# Substitutions at a nanobody interface with an archaeal ParB/Sulfiredoxin domain protein

The target was a ParB/Sulfiredoxin domain-containing protein from Archaea: MWGDESVSLVPVEWLKAHEEVRVRGRDKLLEMTKKWGGFTKPLIVDKKTGSLLDGHHRHSVACLLNLNSVPAICVDYFSDESIIVETWPNSELEEISKKDVVDMSMSGELYPPKTSRHIFSYDIPPIFISLDALR

The starting binder was a nanobody: QVQLVESGGGLVQAGGSLRLSCAASGRTGSISLMGWFRQAPGKEREFVAVVPVIGDRTDYAHSVKGRFTISRDNAKNTVYLQMNSLKPEDTAVYYCAVDLLIGYDELYDYWGQGTQVTVSS

Structures and outcomes alike were computed rather than measured, with each effect resting on how a structure prediction model scored the interface. Numbering runs sequentially along each chain, without an antibody scheme.

The nanobody gathered Leu33, Phe37, Ala97, Asp99, Asp109 and Trp111 around the target's Trp36. Its CDR3 lay along the helix bearing that tryptophan, touching target Lys28, Leu29, Met32 and Lys35, and reached the loop residues Thr40 and Lys41. CDR2 met the target's Asp4, Pro126 and Phe128.

## 1. Arg57His

Arg57 in CDR2, which rested against the target's Asp4, became histidine. Computed binding went down. The nanobody adopted a different pose, with His57 lying against target Trp36 and hydrogen bonding to it through the binder backbone. Losing a long, positive side chain beside the aspartate probably loosened the original arrangement.

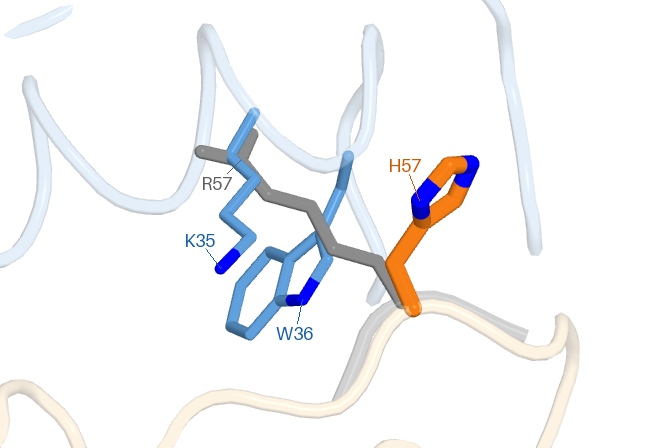
Arg57His near target Lys35 and Trp36, with the old binder laid onto the new pose (old side chain gray, new orange, target residues blue). Only one of the repeated predictions is pictured each time, with dashes for its possible hydrogen bonds; a bond that most other predictions lack is treated as absent in the text.

## 2. Tyr108Gln

Glutamine replaced CDR3's Tyr108, whose ring leaned on target Lys28. The mutant scored level with the starting design, which remained the working design. Gln108 hydrogen bonded to the same lysine, perhaps an even trade for the lost packing.

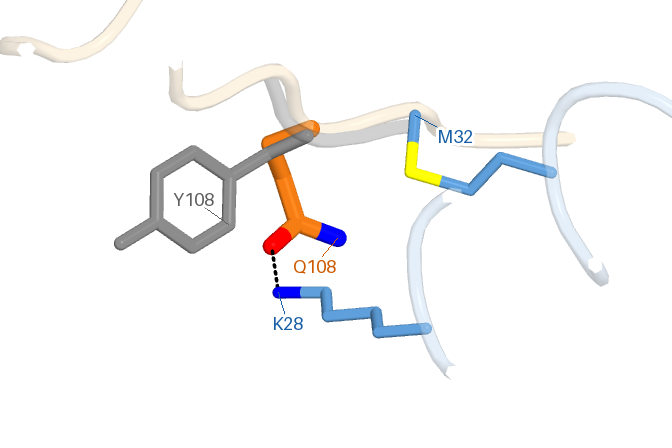
Tyr108Gln beside target Lys28 and Met32.

## 3. Ser32Asp

Ser32 in CDR1 only grazed the target's Pro126. With aspartate there, computed binding fell sharply, and the nanobody could not be placed reliably. A new charge may have been awkward in this setting, but the serine's slight contact does not explain such a loss.

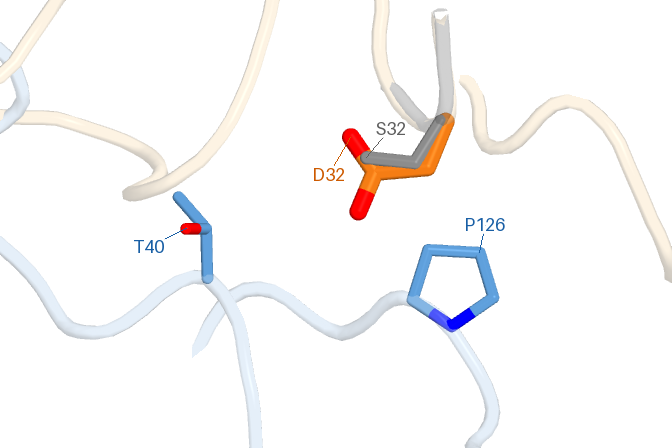
Ser32Asp laid onto the earlier pose, with target Thr40 and Pro126.

## 4. Pro52Tyr

CDR2's Pro52, seated against target Pro126, was changed to tyrosine. This mutant scored far below the working design. No dependable pose emerged, possibly because the large ring could not fit where the compact proline had.

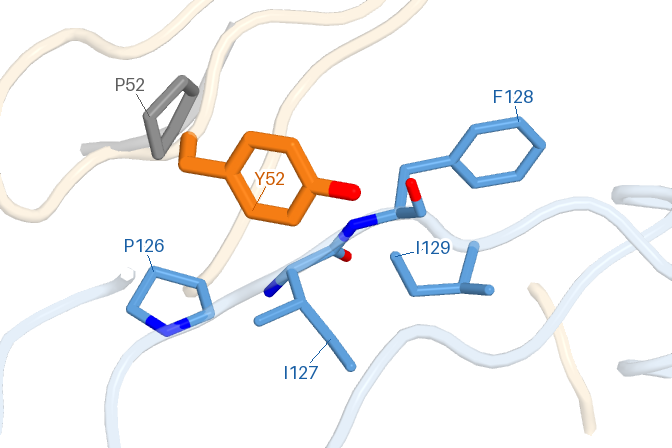
Pro52Tyr laid onto the earlier pose, with target Pro126 through Ile129.

## 5. Tyr108Trp

Tryptophan took the place of Tyr108, the binder's contact with target Lys28. The mutant was predicted to bind much more weakly. It sat in a different pose, where Trp108 merely brushed target Met32. Since glutamine had been tolerated, excess bulk seemed the likely problem.

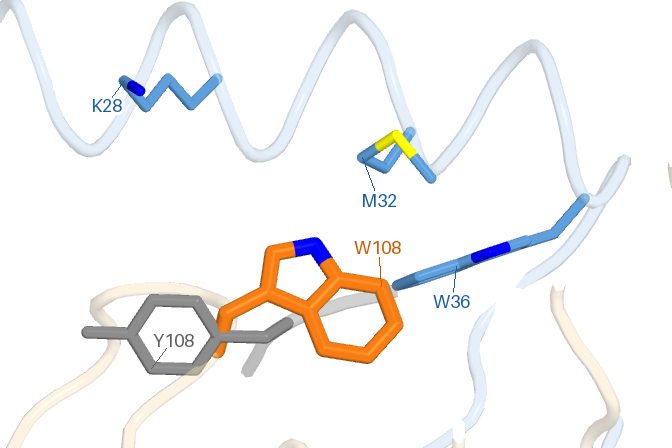
Tyr108Trp with target Lys28, Met32 and Trp36.

## 6. Arg57Tyr

The binder's Arg57, next to target Asp4, was exchanged for tyrosine, and computed binding dropped. The pose shifted, bringing Tyr57 onto target Phe128 and binder Asp105 onto target His57. These contacts apparently did not make up for removing a positive charge near Asp4.

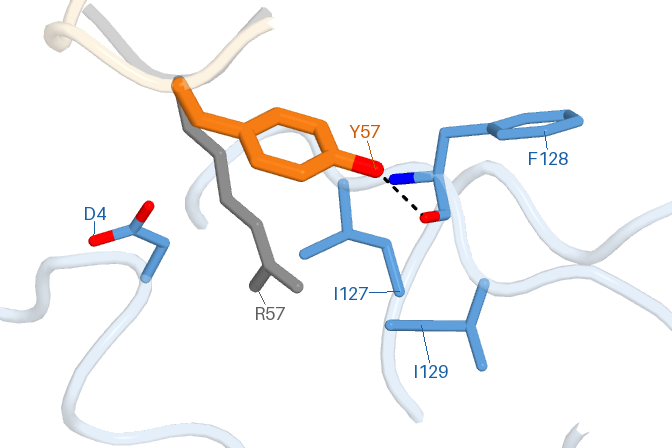
Arg57Tyr with target Asp4 and Phe128.

## 7. Asp105Arg

Asp105 in CDR3 sat close to another negative charge, the target's Asp54. Reversing its charge with arginine sent computed binding far down and left the pose uncertain. The nearby target Lys41 and Arg58 may have made this spot more welcoming to an acid than Asp54 alone suggested.

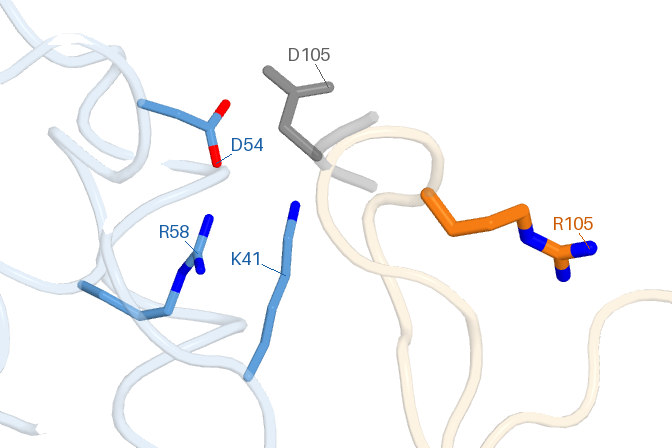
Asp105Arg laid onto the earlier pose, with target Lys41, Asp54 and Arg58.

## 8. Leu101Thr + Tyr104Ile + Leu107His

Three CDR3 residues changed together. Leu101 and Leu107 had touched target Lys41, Leu107 also met Leu29 and Met32, and Tyr104's backbone hydrogen bonded to Lys41. The mutant scored below the working design. Thr101 and His107 kept their predecessors' partners, while Ile104 lost the hydrogen bond. That loss or the more polar packing could have been responsible.

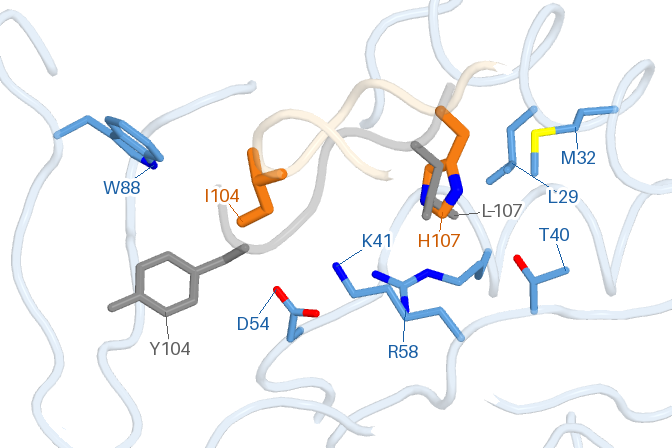
Leu107His and Tyr104Ile with target Leu29, Met32, Lys41, Asp54 and Trp88.

## 9. Asp59Thr

Threonine replaced Asp59, a CDR2 residue just within reach of target Phe128. Computed binding went down steeply. In a shifted pose, Thr59 met target Lys35, while binder Asp109 lost its salt bridge to that lysine and binder Trp111 left target Trp36. Why so peripheral a substitution moved the nanobody was unclear.

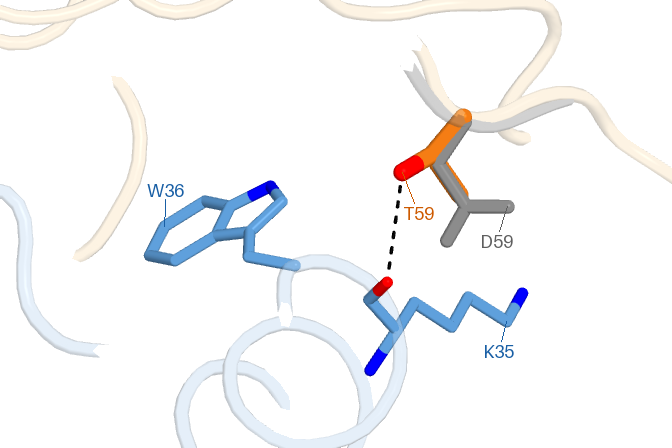
Asp59Thr near target Lys35 and Trp36, with the old binder laid onto the new pose.

## 10. Tyr104Trp

The binder's Tyr104, whose backbone hydrogen bonded to target Lys41, became tryptophan. The result scored far below the working design. Trp104 kept that bond and added packing against target Asp54, Phe120 and Ile124, but binder Leu33 lost touch with Trp36. Accommodating the larger ring may have disturbed the center of the interface.

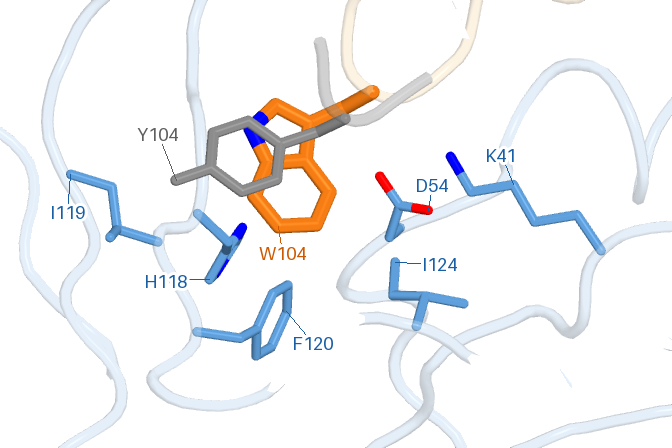
Tyr104Trp with target Lys41, Asp54, Phe120 and Ile124.

## 11. Asp99Leu

Asp99 in CDR3 lay among the target's Met32, Trp36 and Thr40, hydrogen bonding to the threonine. With leucine in its place, computed binding went up, and this became the working design. Leu99 nestled against Trp36 and Thr40 without the hydrogen bond. Removing a charge from largely nonpolar surroundings was probably worth more than that bond.

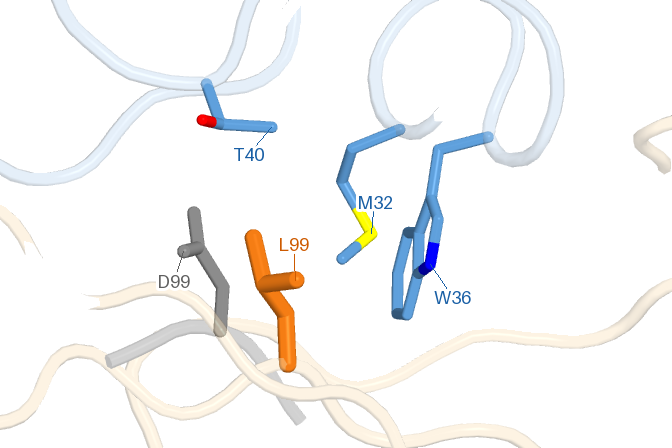
Asp99Leu with target Met32, Trp36 and Thr40.

## 12. Ser32Glu + Ile54Leu + Leu99Arg

This mutant altered all three CDRs: Ser32 near target Pro126, Ile54 on target Met1, and Leu99 on target Trp36 and Thr40. It was predicted to bind far more weakly. The pose shifted, Glu32 and Leu54 both met Pro126, and binder Asp109 lost its salt bridge. Arg99 hydrogen bonded to Thr40 but returned a charge to the nonpolar patch, a plausible cause that was not tested alone.

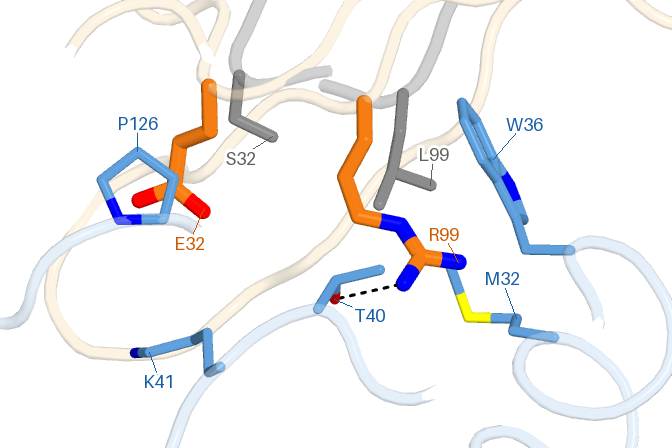
Leu99Arg and Ser32Glu with target Met32, Trp36, Thr40 and Pro126.

## 13. Pro52Val

Valine replaced the binder's Pro52, which now contacted target Pro126 and Ile127. Computed binding declined. Val52 held both contacts, but the backbones of binder Asp56 and Arg57 lost their hydrogen bonds to target Asp4. In this background, proline may have helped shape CDR2.

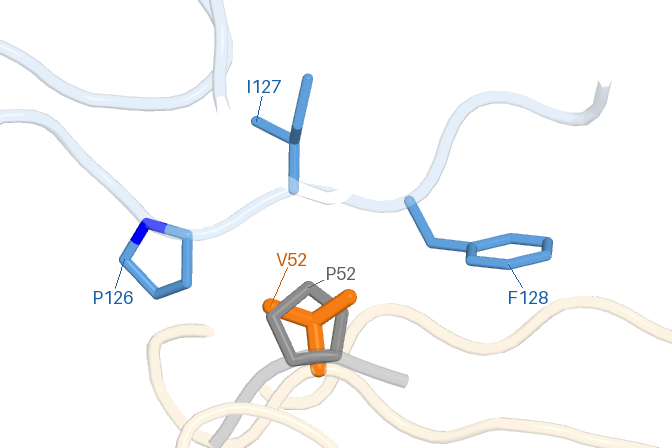
Pro52Val with target Pro126, Ile127 and Phe128.

## 14. Gly55Arg

Gly55 in CDR2, at the fringe of target Asp4, became arginine. The mutant scored below the working design. Arg55 formed a salt bridge with Asp4 and a hydrogen bond to target Trp2's backbone, yet binder Asp56 and Arg57 lost their backbone bonds to Asp4. The loop may have needed glycine's flexibility to make them.

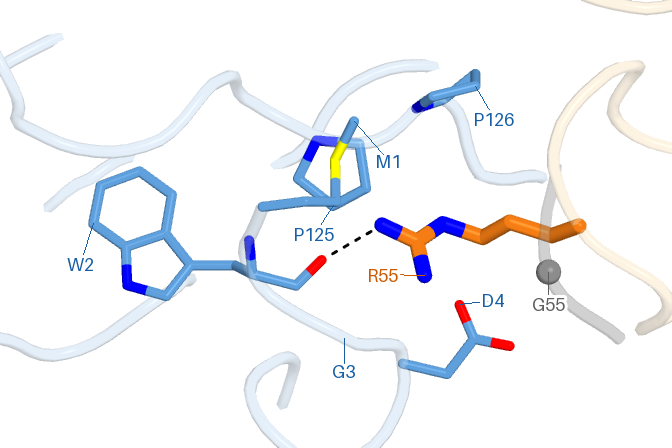
Gly55Arg with target Trp2, Gly3, Asp4 and Pro125.

## 15. Asp109Pro

CDR3's Asp109 touched target Met32, paired with Lys35 and hydrogen bonded to Trp36. Substituting proline drove computed binding far down, with no convincing placement of the nanobody. Proline could supply neither polar interaction and probably constrained the loop as well.

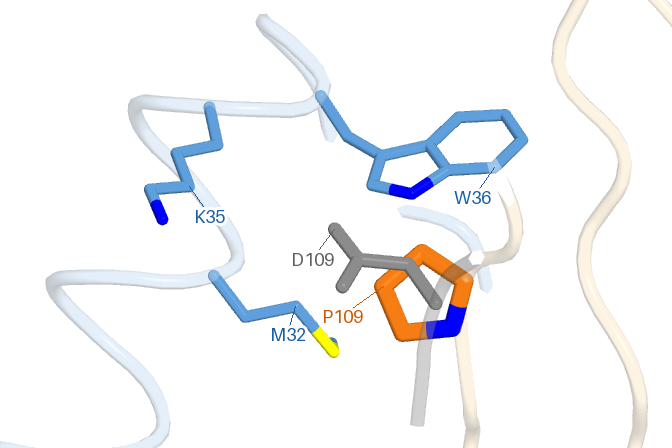
Asp109Pro with target Met32, Lys35 and Trp36.

## 16. Leu107Phe

Leu107 in CDR3, now resting on target Met32 alone, became phenylalanine. The mutant was predicted to bind more tightly, so the substitution joined Asp99Leu in the working design. Phe107 spanned target Lys28, Leu29 and Met32, its broad ring apparently covering this helical face more fully.

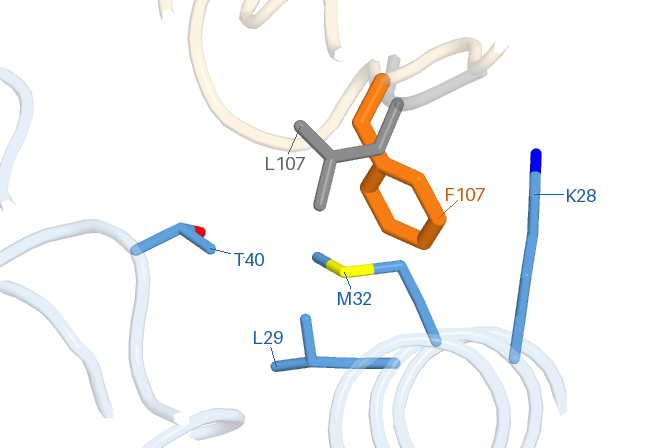
Leu107Phe with target Lys28, Leu29 and Met32.

## 17. Arg57Lys

Lysine replaced the binder's Arg57, which by now reached target Asp4, Val7 and Ile127 through Ile129. Computed binding was essentially unchanged, and arginine stayed. Lys57 retained the contacts with Asp4 and Ile127 and the backbone pairing with Phe128, suggesting that either long, positive side chain would serve.

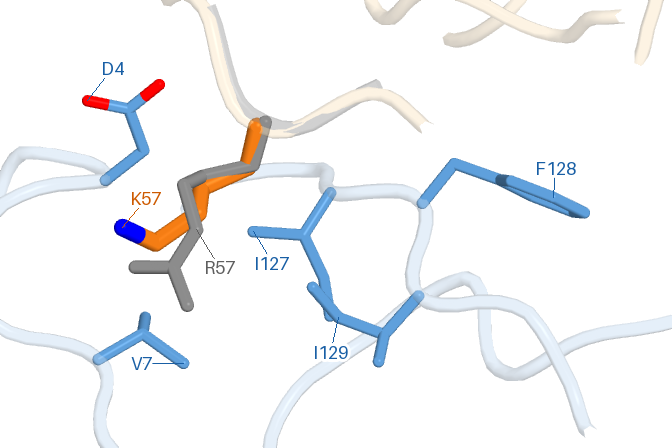
Arg57Lys with target Asp4, Val7, Ile127 and Phe128.

## 18. Ser32Asp + Pro52Val + Tyr104Arg

Before these substitutions, binder Ser32 lay on target Pro126, Pro52 on Pro126 and Ile127, and Tyr104 on Trp88. The mutant scored above the working design, and all three were kept. Asp32 stayed on Pro126, while Val52 extended to target Phe128. Arg104 kept the Trp88 contact, formed a salt bridge with target Asp54 and hydrogen bonded to target His118's backbone, while its own backbone bonded to target Lys41 and Arg58.

That network is a tempting explanation, since the other two substitutions had each lowered computed binding alone. Those tests used earlier designs, however, and Tyr104Arg was never isolated, so the credit belongs to the combination.

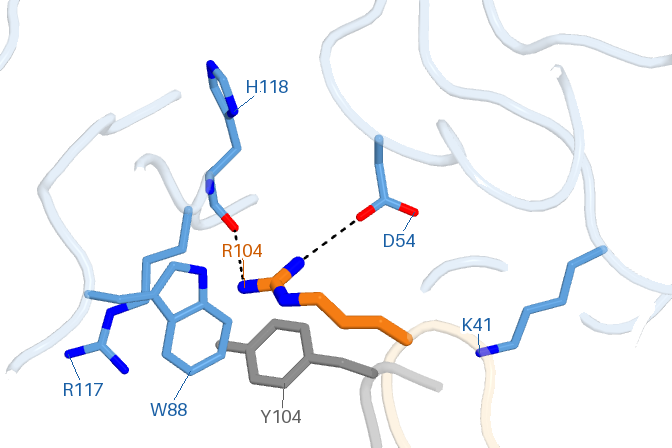
Tyr104Arg with target Lys41, Asp54, Trp88 and His118.

## What this target wants from a binder

The best design carried Ser32Asp + Pro52Val + Asp99Leu + Tyr104Arg + Leu107Phe and scored far above the start, with a confidently predicted interface: QVQLVESGGGLVQAGGSLRLSCAASGRTGSIDLMGWFRQAPGKEREFVAVVVVIGDRTDYAHSVKGRFTISRDNAKNTVYLQMNSLKPEDTAVYYCAVLLLIGRDEFYDYWGQGTQVTVSS

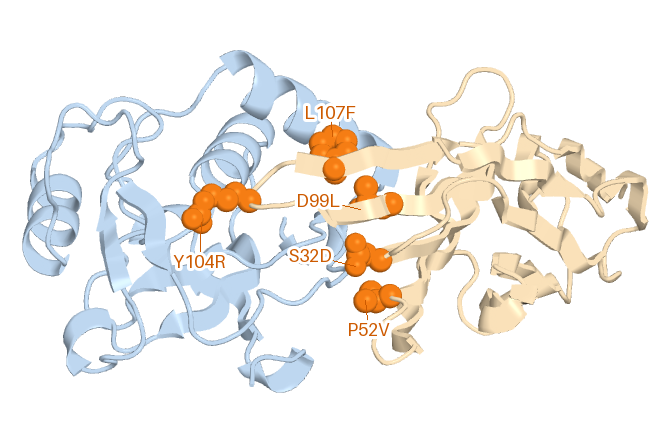
The final complex, with the target pale blue, the binder pale orange and the side chains that differ from the start as orange spheres.

The predictions favor a nonpolar seat for the target's Trp36, built from binder Leu33, Phe37, Val50, Ala97, Leu99 and Trp111, with Phe107 covering the helix at target Leu29 and Met32. A second patch, target Pro126 through Phe128, suits binder Phe47 and compact nonpolar side chains at positions 50 and 52.

Around these patches, they favor matched charges: binder Asp109 with target Lys35, binder Asp105 with target Arg58, and arginine or lysine at binder position 57 near target Asp4. Binder Arg104 facing target Asp54 fits this pattern, although it was favored only alongside Asp32 and Val52.

They argue against a charge at binder position 99, tyrosine at 52, tryptophan at 104 or 108, and casual replacement of Gly55, Asp59, Asp105 or Asp109. Extra contacts alone did not ensure tighter predicted binding, and substitutions disfavored singly could still belong to a favored combination.